# Interface edits in a minibinder against a DUF4221 domain-containing protein

A tryptophan, offering its broad indole ring from a helical segment, was the most distinctive residue of the site. It belonged to the target, a DUF4221 domain-containing protein from Cyclobacteriaceae, which also presented aromatic loop residues, an aspartate and several arginines to an 85-residue helical minibinder. All structures and binding changes came from a model's assessment of each variant, and none was measured.

Target sequence, possibly a single domain: MQTEKKLEASGVTLAFSIDDNTPNVSLGFSTFHGLLFNILWQRNEIQIYDIANRGLVKRLAFESEGNQGVGDLFGIHVHSLDSIFLFGQSAPIIYLTDTSGIVKQRLRYVAPEGYSTAFVHPSYFLSPPIITGDELLVKTHVNGNYREFTNELLSESHMVYAINLTNGNVRFVNHRYPNDYLADGLKHFEPSMAKGKDKIVYSLFGDHRVFYASSFEEELKSKYAGSQYLDARLKLFPSGGERLETMQYMNTSSRYDNLVYDPYRNLYYRFAYPTLDITDLNEIQRLRTSPGPFVIMVLDDELNVLGETFFEAGRYMPNNFFIHEDGLYVSINHPDNPENDEDMFKFELLKVIEK

Starting binder sequence: MEEKLEKVYELIDDLEVDPEEVLRVYLYAKGRMSPKDTLEDVLYIILGDVPDVDVDEIVEDVADELNDGEIYEFIAAVVRHILDR

This is the structural model for those sequences.
């Protein structure tokens, strides 16, 4: 008999005071050994907070241009305090720094023809870069109009390539989109990627399955991991759709977002959004800043769904979170939350509970 | 890109725009949606209620001439312009 495991709100909160220039909804959080990293996009700055003391301990300000310029920061990967990788939006350059904020290396590379530069979003469709030997494994996107992709074209396309950290040479790995993902029609095809203990796992917006392999050199296998709160048949991207239909698809349909690995518990969390019956464009647009209800699924290291928890709208910001030895901290800075405070990052601890 | 940006700046320079709202929309959409859809969302927050401005036409004009990376640079420039004024 499998013991059900679910995330449950503990009632324990954690708060960090922030200054007037720091929005309480972050571009995204990351952690390293008791430190919380925040990217303050409008100032091209990384803020480092001590989680135990709940205080800002350092600011790393970066110039966009010049000898120490790094462009406009969009994502980071904290490999260690001596190795912090900085990612921009489109330039084929990755910067290496440390907690001094001095740029130590500029890794120039050439994105493969037909593919984007390395793409690291800090809060949606999370796909942390992975260092293996002397290579950096990064998510990419196949270029083109999403509305014009066929199943055949997408099935030949890669989701990840490897960049050599010494010379910037790029090679593909054996992880392509599922060969049947668009068989029934168009779907948004942004993946989330996580590296667990012994596998790489992908979650796609429009598929109940998760996809996995033991290494980047093995082809992907699939496993059903669908949420009971989502429609059994996921919607297709609207053919010839107007702005309303596109916004409904992206923001109100049954869909998946983040898949993340929790190394403290050897579990994966899969974020999902149930269908909302909303037809007013203004209400749909509001969901972008005031998210609706969502689900977090708990998967074990063999990708079995152990349980899931439905969270009502109005309290949590599901794309602002971090994993800690105590559990999963999720932002409660939702605009409709009476406890929301614009002068603080506020989190509630969610714990894995056996049922 | 510069000429298209200057045209957009001329449209927005006299408007009262909530910079925090624009930033939140941008951060929500970026990387979650296509560059073209992100541009559309940002421009609709800024210009959607302005009479005689066709946001869809601006989006199509930009998307026809710029690749995905250039569209992101365009959006970032517009957002930064609003934040800096």
């Amino acid at each position: 008999m499998q013991t059900e495991k679910k995330l449950e709100a503990s009632g324990v909160t954690l708060a960090f005071s922030i200054d007037d220039n720091t929005p309480n909804v972050s571009l995204g959080f990351s952690t390293f050994h008791g430190l919380l990293f925040n990217i303050l996009w409008q100032r091209n700055e990384i803020q480092i907070y001590d989680i135990a003391n709940r205080g800002l301990v350092k600011r790393l300000a970066f110039e966009s241009e010049g000898n120490q310029g790094v462009g406009d920061l969009f994502g980071i990967h904290v490999h260690s305090l001596d190795s912090i990788f900085l990612f921009g939006q489109s330039a084929p350059i990755i910067y290496l720094t440390d907690t001094s904020g001095i740029v130590k290396q500029r890794l120039r590379y050439v994105a493969p023809e037909g593919y984007s530069t390395a793409f690291v979003h800090p809060s949606y469709f999370l796909s942390p870069p992975i260092i293996t030997g002397d290579e950096l494994l990064v998510k990419t996107h196949v270029n083109g109009n999403y509305r014009e992709f066929t199943n055949e074209l997408l099935s030949e396309s890669h989701m990840v390539y490897a960049i050599n950290l010494t010379n910037g040479n790029v090679r593909f790995v054996n992880h392509r989109y599922p060969n049947d993902y668009l068989a029934d029609g168009l779907k948004h095809f942004e993946p989330s990627m996580a590296k667990g203990k012994d596998k790489i796992v992908y979650s796609l917006f429009g598929d109940h399955r998760v996809f996995y392999a033991s290494s980047f050199e093995e082809e992907l296998k699939s496993k059903y991991a669908g949420s009971q709160y989502l429609d059994a048949r996921l919607k297709l991207f609207p053919s010839g759709g107007e702005r309303l239909e596109t916004m409904q698809y992206m923001n109100t349909s049954s869909r998946y977002d983040n898949l993340v690995y929790d190394p403290y518990r050897n579990l994966y969390y899969r974020f999902a959004y149930p269908t909302l019956d909303i037809t007013d464009l203004n209400e749909i647009q509001r969901l972008r800043t005031s998210p609706g209800p969502f689900v977090i699924m708990v998967l074990d290291d063999e990708l079995n769904v152990l349980g899931e928890t439905f969270f009502e709208a109005g309290r949590y910001m599901p794309n602002n979170f971090f994993i800690h030895e105590d559990g999963l901290y999720v932002s409660i800075n939702h605009p409709d939350n009476p406890e929301n405070d614009e002068d603080m990052f506020k989190f509630e601890l969610l714990k894995v509970i056996e049922k | 890109m510069e000429e298209k940006l200057e045209k957009v700046y001329e449209l927005i320079d006299d408007l009262e725009v909530d910079p925090e709202e624009v930033l939140r929309v941008y951060l929500y959409a970026k990387g979650r949606m296509s560059p073209k859809d992100t541009l559309e969302d940002v421009l609709y927050i800024i210009l959607g209620d302005v009479p005689d401005v066709d946001v869809d036409e601006i989006v199509e004009d930009v998307a026809d001439e710029l690749n995905d990376g250039e569209i992101y640079e365009f959006i970032a420039a517009v957002v930064r312009h609003i934040l800096d004024r």

In the starting design, binder Leu23 and Tyr26 in helix 2 lay against target Trp41, as did binder Val79, Arg80 and Leu83 in helix 5. The loop after helix 2 met target Phe74, Tyr124 and Phe125, while helix 3 faced target Arg243 and Arg288. Each round edited the running best, initially this design.

## Round 1: Y28S/Y44E

Relative to the running best, Y28S/Y44E neither raised nor lowered the predicted affinity appreciably. Binder Tyr28 in helix 2 had rested against target Tyr124 and Arg288 and hydrogen-bonded to target Asn251. The short serine kept only the Tyr124 contact. In helix 3, binder Glu44 lay against target Arg243 as the tyrosine had, and elsewhere binder Lys30 lost contact with target Gln89.

An acid near an arginine may have offset these losses, but the edits were not tested separately. Neither was kept.

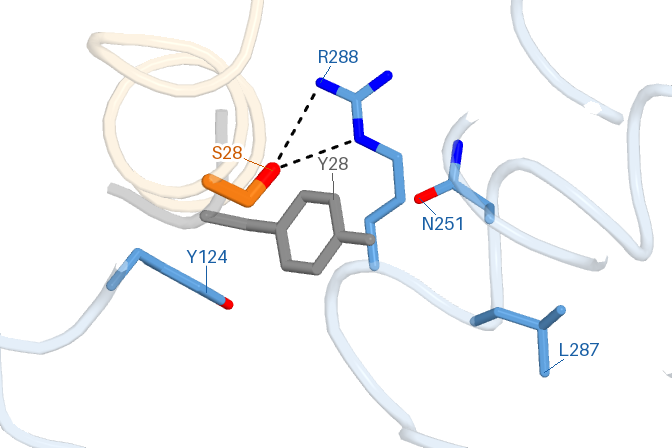
The Y28S edit, with the old side chain in gray, the new one in orange, and target Tyr124, Asn251, Leu287 and Arg288 in blue. Only one of the repeated predictions is pictured each time, with dashes for its possible hydrogen bonds; only those that persist from model to model count as bonds in the text.

## Round 2: E40R/Y72F

The E40R/Y72F change was predicted to hurt binding. Binder Glu40 in helix 3 had only grazed target Arg243, and binder Tyr72 in helix 5 had been similarly marginal at target Gln89. The variant could not be placed reliably on the target, so its contacts were unknown. Either the charge reversal near an arginine or the loss of the tyrosine hydroxyl could have contributed. The pair was dropped.

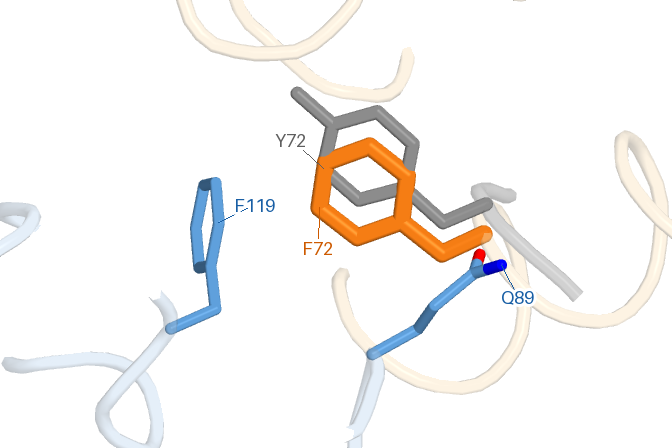
The Y72F edit, shown with target Gln89 and Phe119.

## Round 3: G31H/Y72W

Model output for G31H/Y72W indicated essentially unaltered binding. Binder Gly31, in the loop after helix 2, had brushed target Phe119, His121 and Glu190. Histidine there packed against target Phe119 and His141, and its backbone hydrogen-bonded to target Tyr146. Binder Trp72 found no consistent partner in place of the tyrosine's faint contact with target Gln89.

Binder Tyr26 also gained contact with target Phe74, and binder Arg32 no longer sat near the like charge of target Arg255. The contacts did not explain why these apparent gains brought no advantage, and the running best stood.

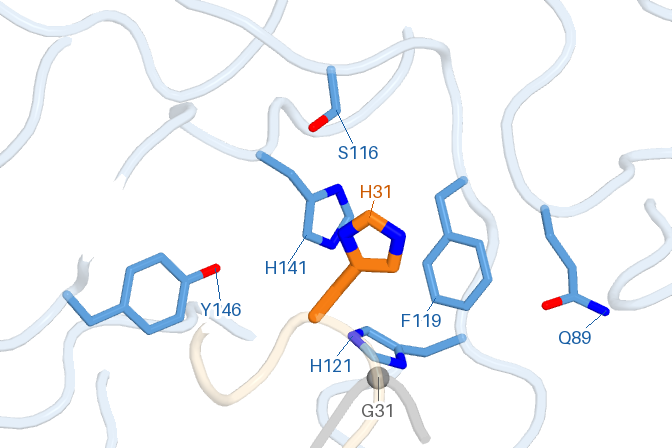
The G31H edit among target residues including Phe119, His121, His141 and Tyr146.

## Round 4: R80Y

Benchmarked against the running best, the R80Y variant ranked lower for predicted binding. Binder Arg80 in helix 5 had both leaned on target Trp41 and formed a salt bridge with target Asp72. No trustworthy bound arrangement emerged for the tyrosine variant. An aromatic ring can pack against tryptophan but cannot supply a positive charge, which plausibly contributed to the decline. Arginine was retained.

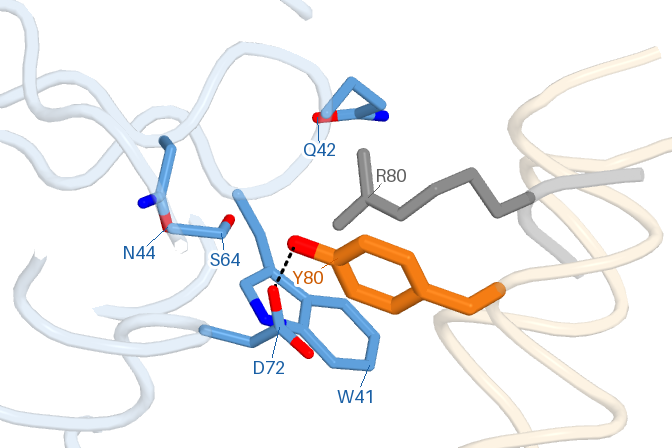
The R80Y edit, with target residues including Trp41, Gln42 and Asp72.

## Round 5: E40R

It seemed from the model that E40R, when placed in the running best, was unfavorable to binding. Binder Glu40 had made only glancing contact with target Arg243, yet arginine in its place left the binder's position uncertain. Charges interact without close packing, so a positive residue may have been repelled by the target arginines facing helix 3.

The edit was discarded. It could have accounted for round 2 by itself, leaving the effect of Y72F unresolved.

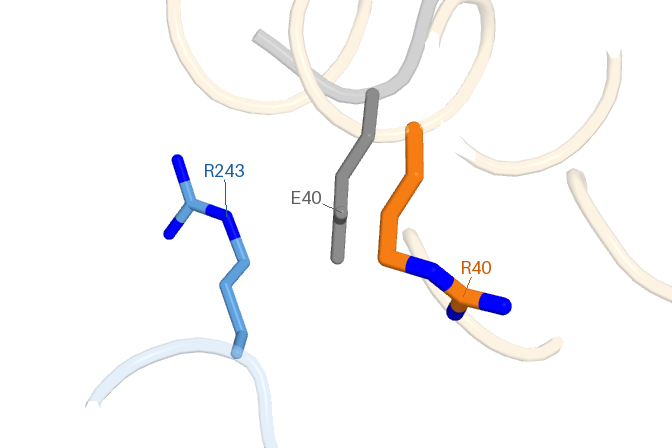
The E40R edit, shown with target Arg243.

## Round 6: K30Y/L83F

With K30Y/L83F, binding was expected to increase relative to the running best. Binder Lys30 in the loop had lain against target Phe74 and Gln89, with a backbone hydrogen bond to target His121. Tyrosine preserved that packing, extended it to target Phe119 and hydrogen-bonded to the Gln89 backbone. In helix 5, binder Leu83 had touched target Trp41 and Gln42, whereas phenylalanine touched only Gln42.

A ring with a polar tip appeared well suited to the aromatic surroundings of position 30, although neither edit was isolated. Both were carried forward.

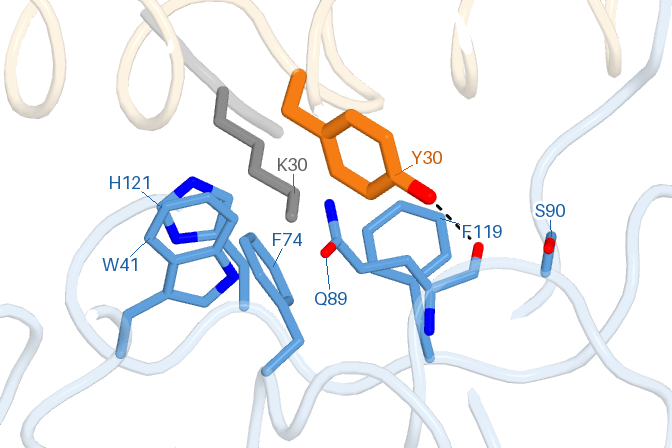
The K30Y edit among target residues including Phe74, Gln89, Phe119 and His121.

## Round 7: D41P/R80V

Relative to the running best, D41P/R80V lowered the predicted affinity sharply. Binder Asp41 in helix 3 had formed salt bridges with target Arg243 and Arg288. Binder Arg80 had engaged target Trp41, Asp72 and the backbone of Gln42.

The model could not settle on a complex for this variant. The edits removed charge pairing from separate helices, and proline may also have distorted helix 3, but the loss could not be apportioned. Both were rejected.

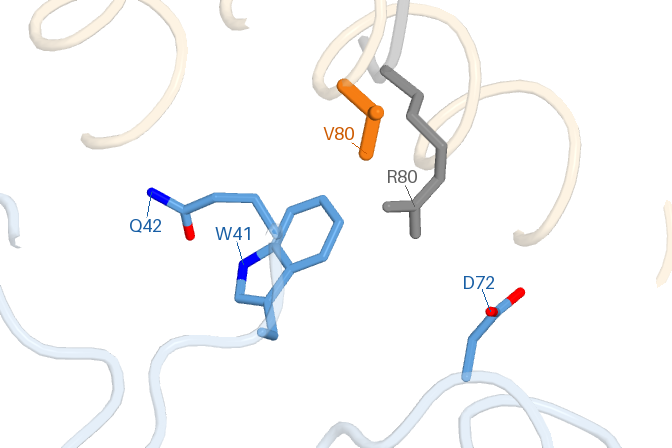
The R80V edit, shown with target Trp41, Gln42 and Asp72.

## Round 8: L27F

The L27F change was predicted to help binding greatly. In helix 2, binder Leu27 had contacted the target's own Leu27 and Phe74, with a backbone hydrogen bond to target His121. Phenylalanine kept these interactions and also packed against target Trp41, His121 and Pro122. Nearby, binder Leu23 reached target Leu27 and binder Arg24 hydrogen-bonded to the backbone of target Thr289, while binder Tyr28 lost a bond to the backbone of target Met250.

The larger, flat ring probably filled a mostly nonpolar pocket that leucine had occupied only partly. This variant became the running best.

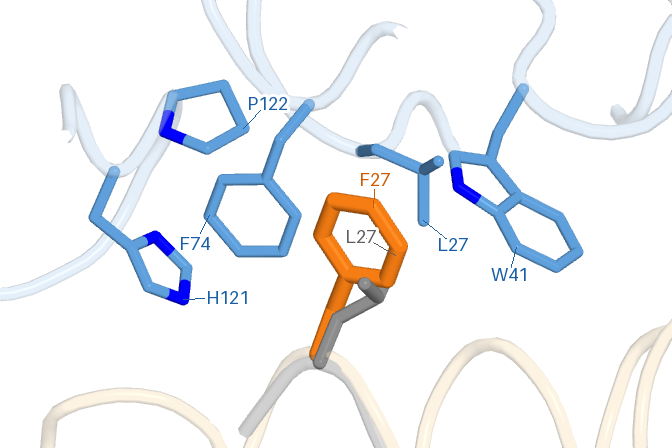
The L27F edit, with target Leu27, Trp41, Phe74, His121 and Pro122.

## Round 9: R80G/F83V

Model output for R80G/F83V indicated severely impaired binding. Binder Gly80 maintained none of the arginine's contacts with target Trp41, Gln42 and Asp72, while binder Val83 still touched Gln42. Binder Ala76 lost target Trp41, binder Leu23 exchanged target Leu27 for Gln42, and binder Arg24 lost its bond to target Thr289.

A new salt bridge between binder Arg32 and target Asp257 did not compensate. Together, the smaller side chains probably loosened helix 5 from the target, and they were not kept.

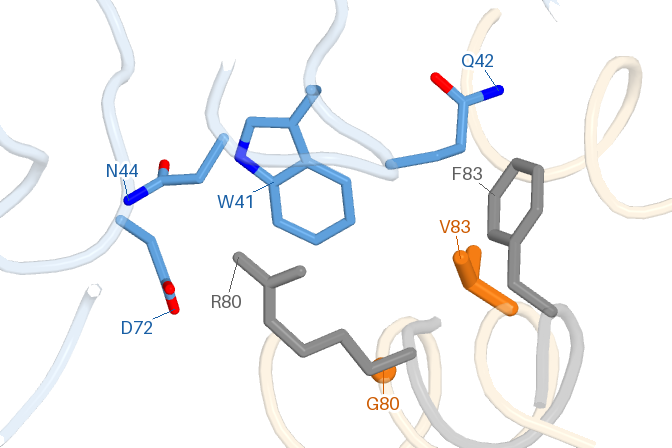
The R80G/F83V edits, with target Trp41, Gln42, Asn44 and Asp72.

## Round 10: F27Q/R80W

Benchmarked against the running best, the F27Q/R80W variant ranked far lower for predicted binding. With no dependable complex to inspect, any explanation rested on the old contacts. Glutamine substituted a polar amide for the binder ring that had nestled among target Leu27, Trp41 and Phe74, and tryptophan could not reproduce the salt bridge to target Asp72. Both probably mattered, and the running best was unchanged.

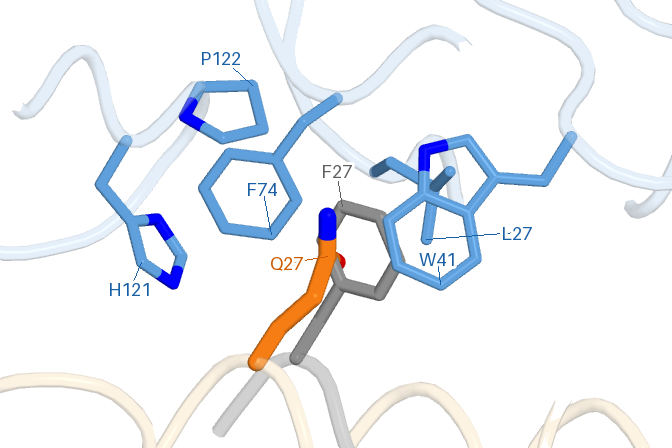
The F27Q edit, with target Leu27, Trp41, Phe74, His121 and Pro122.

## Round 11: R80S

When placed in the running best, R80S seemed strongly unfavorable to modelled binding. Serine scarcely reached target Trp41 and made neither the salt bridge to target Asp72 nor the hydrogen bond to the target Gln42 backbone. In helix 2, binder Arg24 lost its bond to target Thr289, and binder Phe27 stopped packing against target His121.

This single edit suggested that the long, charged arginine helped seat the binder beyond its immediate neighborhood. Arg80 stayed.

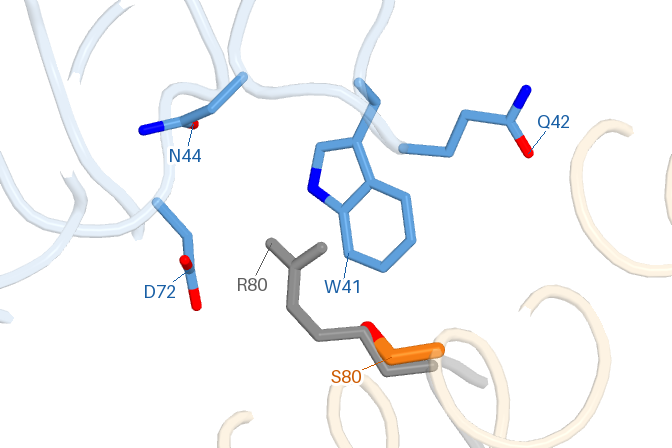
The R80S edit, with target Trp41, Gln42, Asn44 and Asp72.

## Round 12: S34Y

Once S34Y was introduced, binding was expected to decrease relative to the running best. Binder Ser34 in the loop had no persistent partner at this stage, and tyrosine gained one in target Tyr146. However, binder Arg24 lost its bond to target Thr289, and binder Phe27 lost its packing with target His121. Accommodating a bulky ring in the loop may have nudged helix 2 out of place. The edit was set aside.

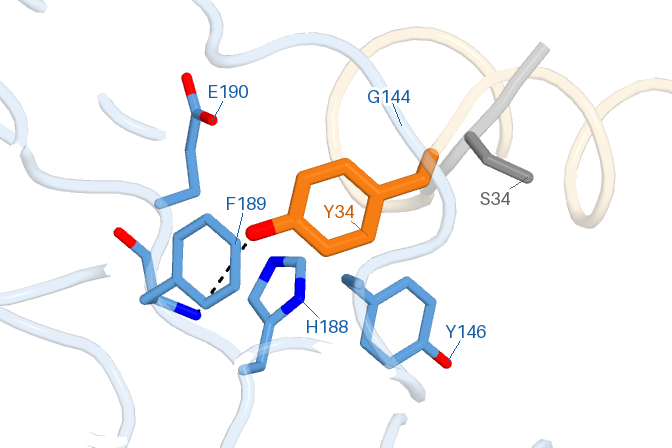
The S34Y edit, with target residues including Tyr146, His188 and Phe189.

## Round 13: D41G

Relative to the running best, D41G lowered the computed affinity. The salt bridges from binder Asp41 to target Arg243 and Arg288 gave way to a faint contact with Arg288, and binder Arg24 again lost its bond to target Thr289. Missing charge pairing was the likeliest cause, consistent with the proline variant of round 7, though glycine may also have weakened helix 3. Aspartate was retained.

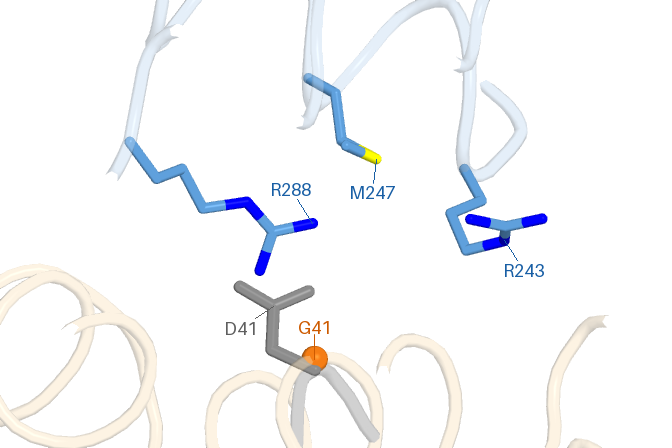
The D41G edit, with target Arg243, Met247 and Arg288.

## Round 14: Y26F/I45E

The Y26F/I45E change was predicted to help binding. Binder Tyr26 in helix 2 had hydrogen-bonded to target Gln89, whereas phenylalanine lay against target Trp41. In helix 3, binder Ile45 had hardly reached target Arg288, and glutamate formed a salt bridge with it. New hydrogen bonds also joined binder Glu21 to target Thr289 and binder Glu73 to target Ser90.

A nonpolar ring beside the tryptophan and another acid beside the arginines were both plausible contributors, but their shares were unknown. The pair entered the running best.

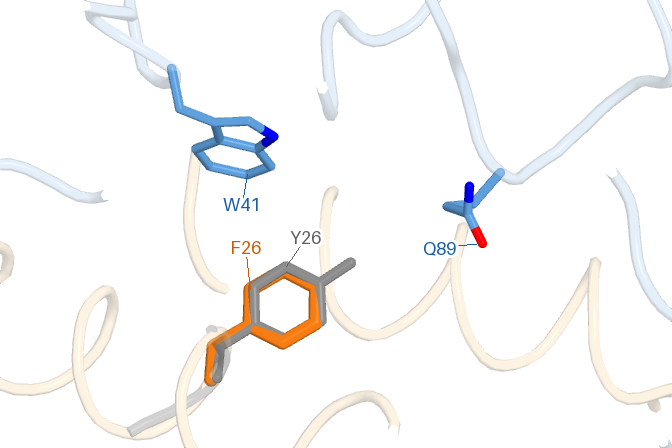
The Y26F edit, shown with target Trp41 and Gln89.

## Round 15: G31V

Model output for G31V indicated impaired binding. Binder Gly31 had only skimmed the target's loops, whereas valine pressed against target Phe119, His121 and Phe125. Binder Met33 gained contact with target Phe189, but binder Arg32 lost target Phe125 and binder Glu21 lost target Thr289.

Size alone was an unlikely explanation, since histidine had been tolerated alongside Y72W in an earlier background. Valine's branching close to the backbone may have suited this loop poorly. Glycine was kept.

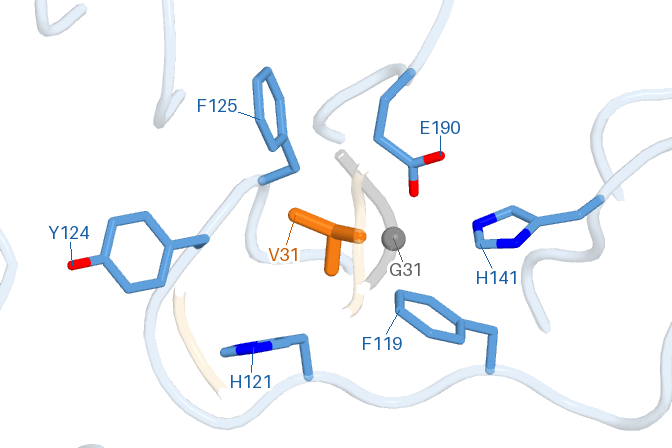
The G31V edit among target residues including Phe119, His121 and Phe125.

## Round 16: Y72F/R80E

Benchmarked against the running best, the Y72F/R80E variant ranked lower for predicted binding. Binder Tyr72 had by now settled against target Asp72, Phe74 and Gln89, and phenylalanine kept only Gln89. Binder Glu80 still touched target Trp41, but lost the arginine's hydrogen bonds to the target backbone and replaced its salt bridge with a like charge near target Asp72. Binder Arg32 gained a salt bridge with target Asp257.

Charge repulsion and reduced packing could both have contributed. Neither edit was adopted.

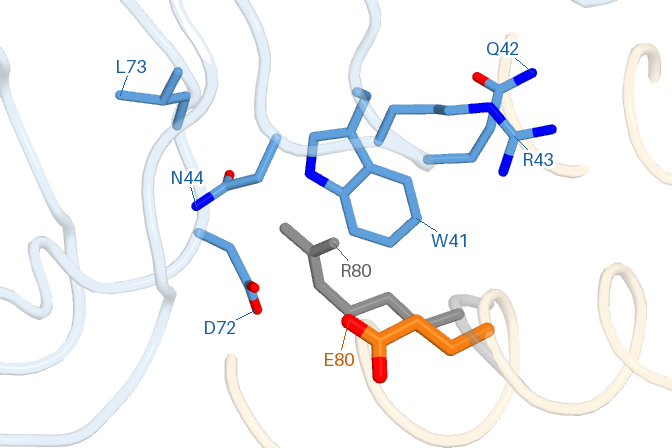
The R80E edit, with target residues including Trp41, Gln42 and Asp72.

## The final design and the target's preferences

The overall best was the round 14 design, carrying Y26F/L27F/K30Y/I45E/L83F. It ranked far above the start for predicted binding, and its interface was modelled with confidence.

Final binder sequence: MEEKLEKVYELIDDLEVDPEEVLRVFFYAYGRMSPKDTLEDVLYEILGDVPDVDVDEIVEDVADELNDGEIYEFIAAVVRHIFDR

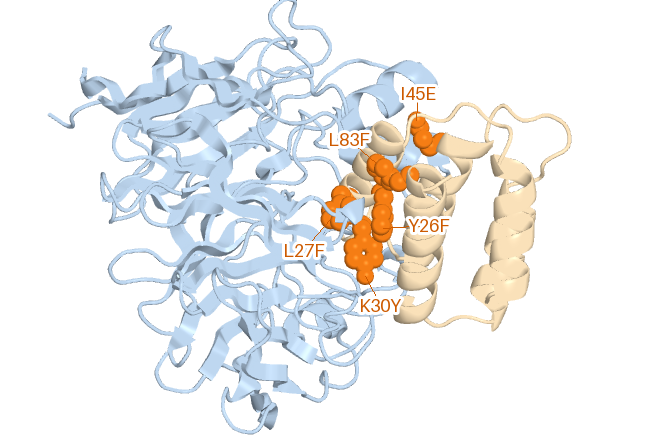
The whole final complex, with the target in pale blue, the binder in pale orange and the side chains that differ from the start as orange spheres.

The predictions most clearly favored phenylalanine at binder position 27, among target Leu27, Trp41, Phe74, His121 and Pro122, and arginine at binder position 80, spanning target Trp41 and Asp72. They also favored acids on helix 3 opposite target Arg243 and Arg288, with single edits supporting binder Glu40 and Asp41. Binder Phe26 with Glu45, and Tyr30 with Phe83, were supported only as pairs.

The predictions disfavored every variant that replaced binder Arg80, as well as arginine at binder position 40 and removal of the acid at 41. In the binder's loop, they argued against valine at 31 and tyrosine at 34, each of which added local packing while established contacts were lost elsewhere.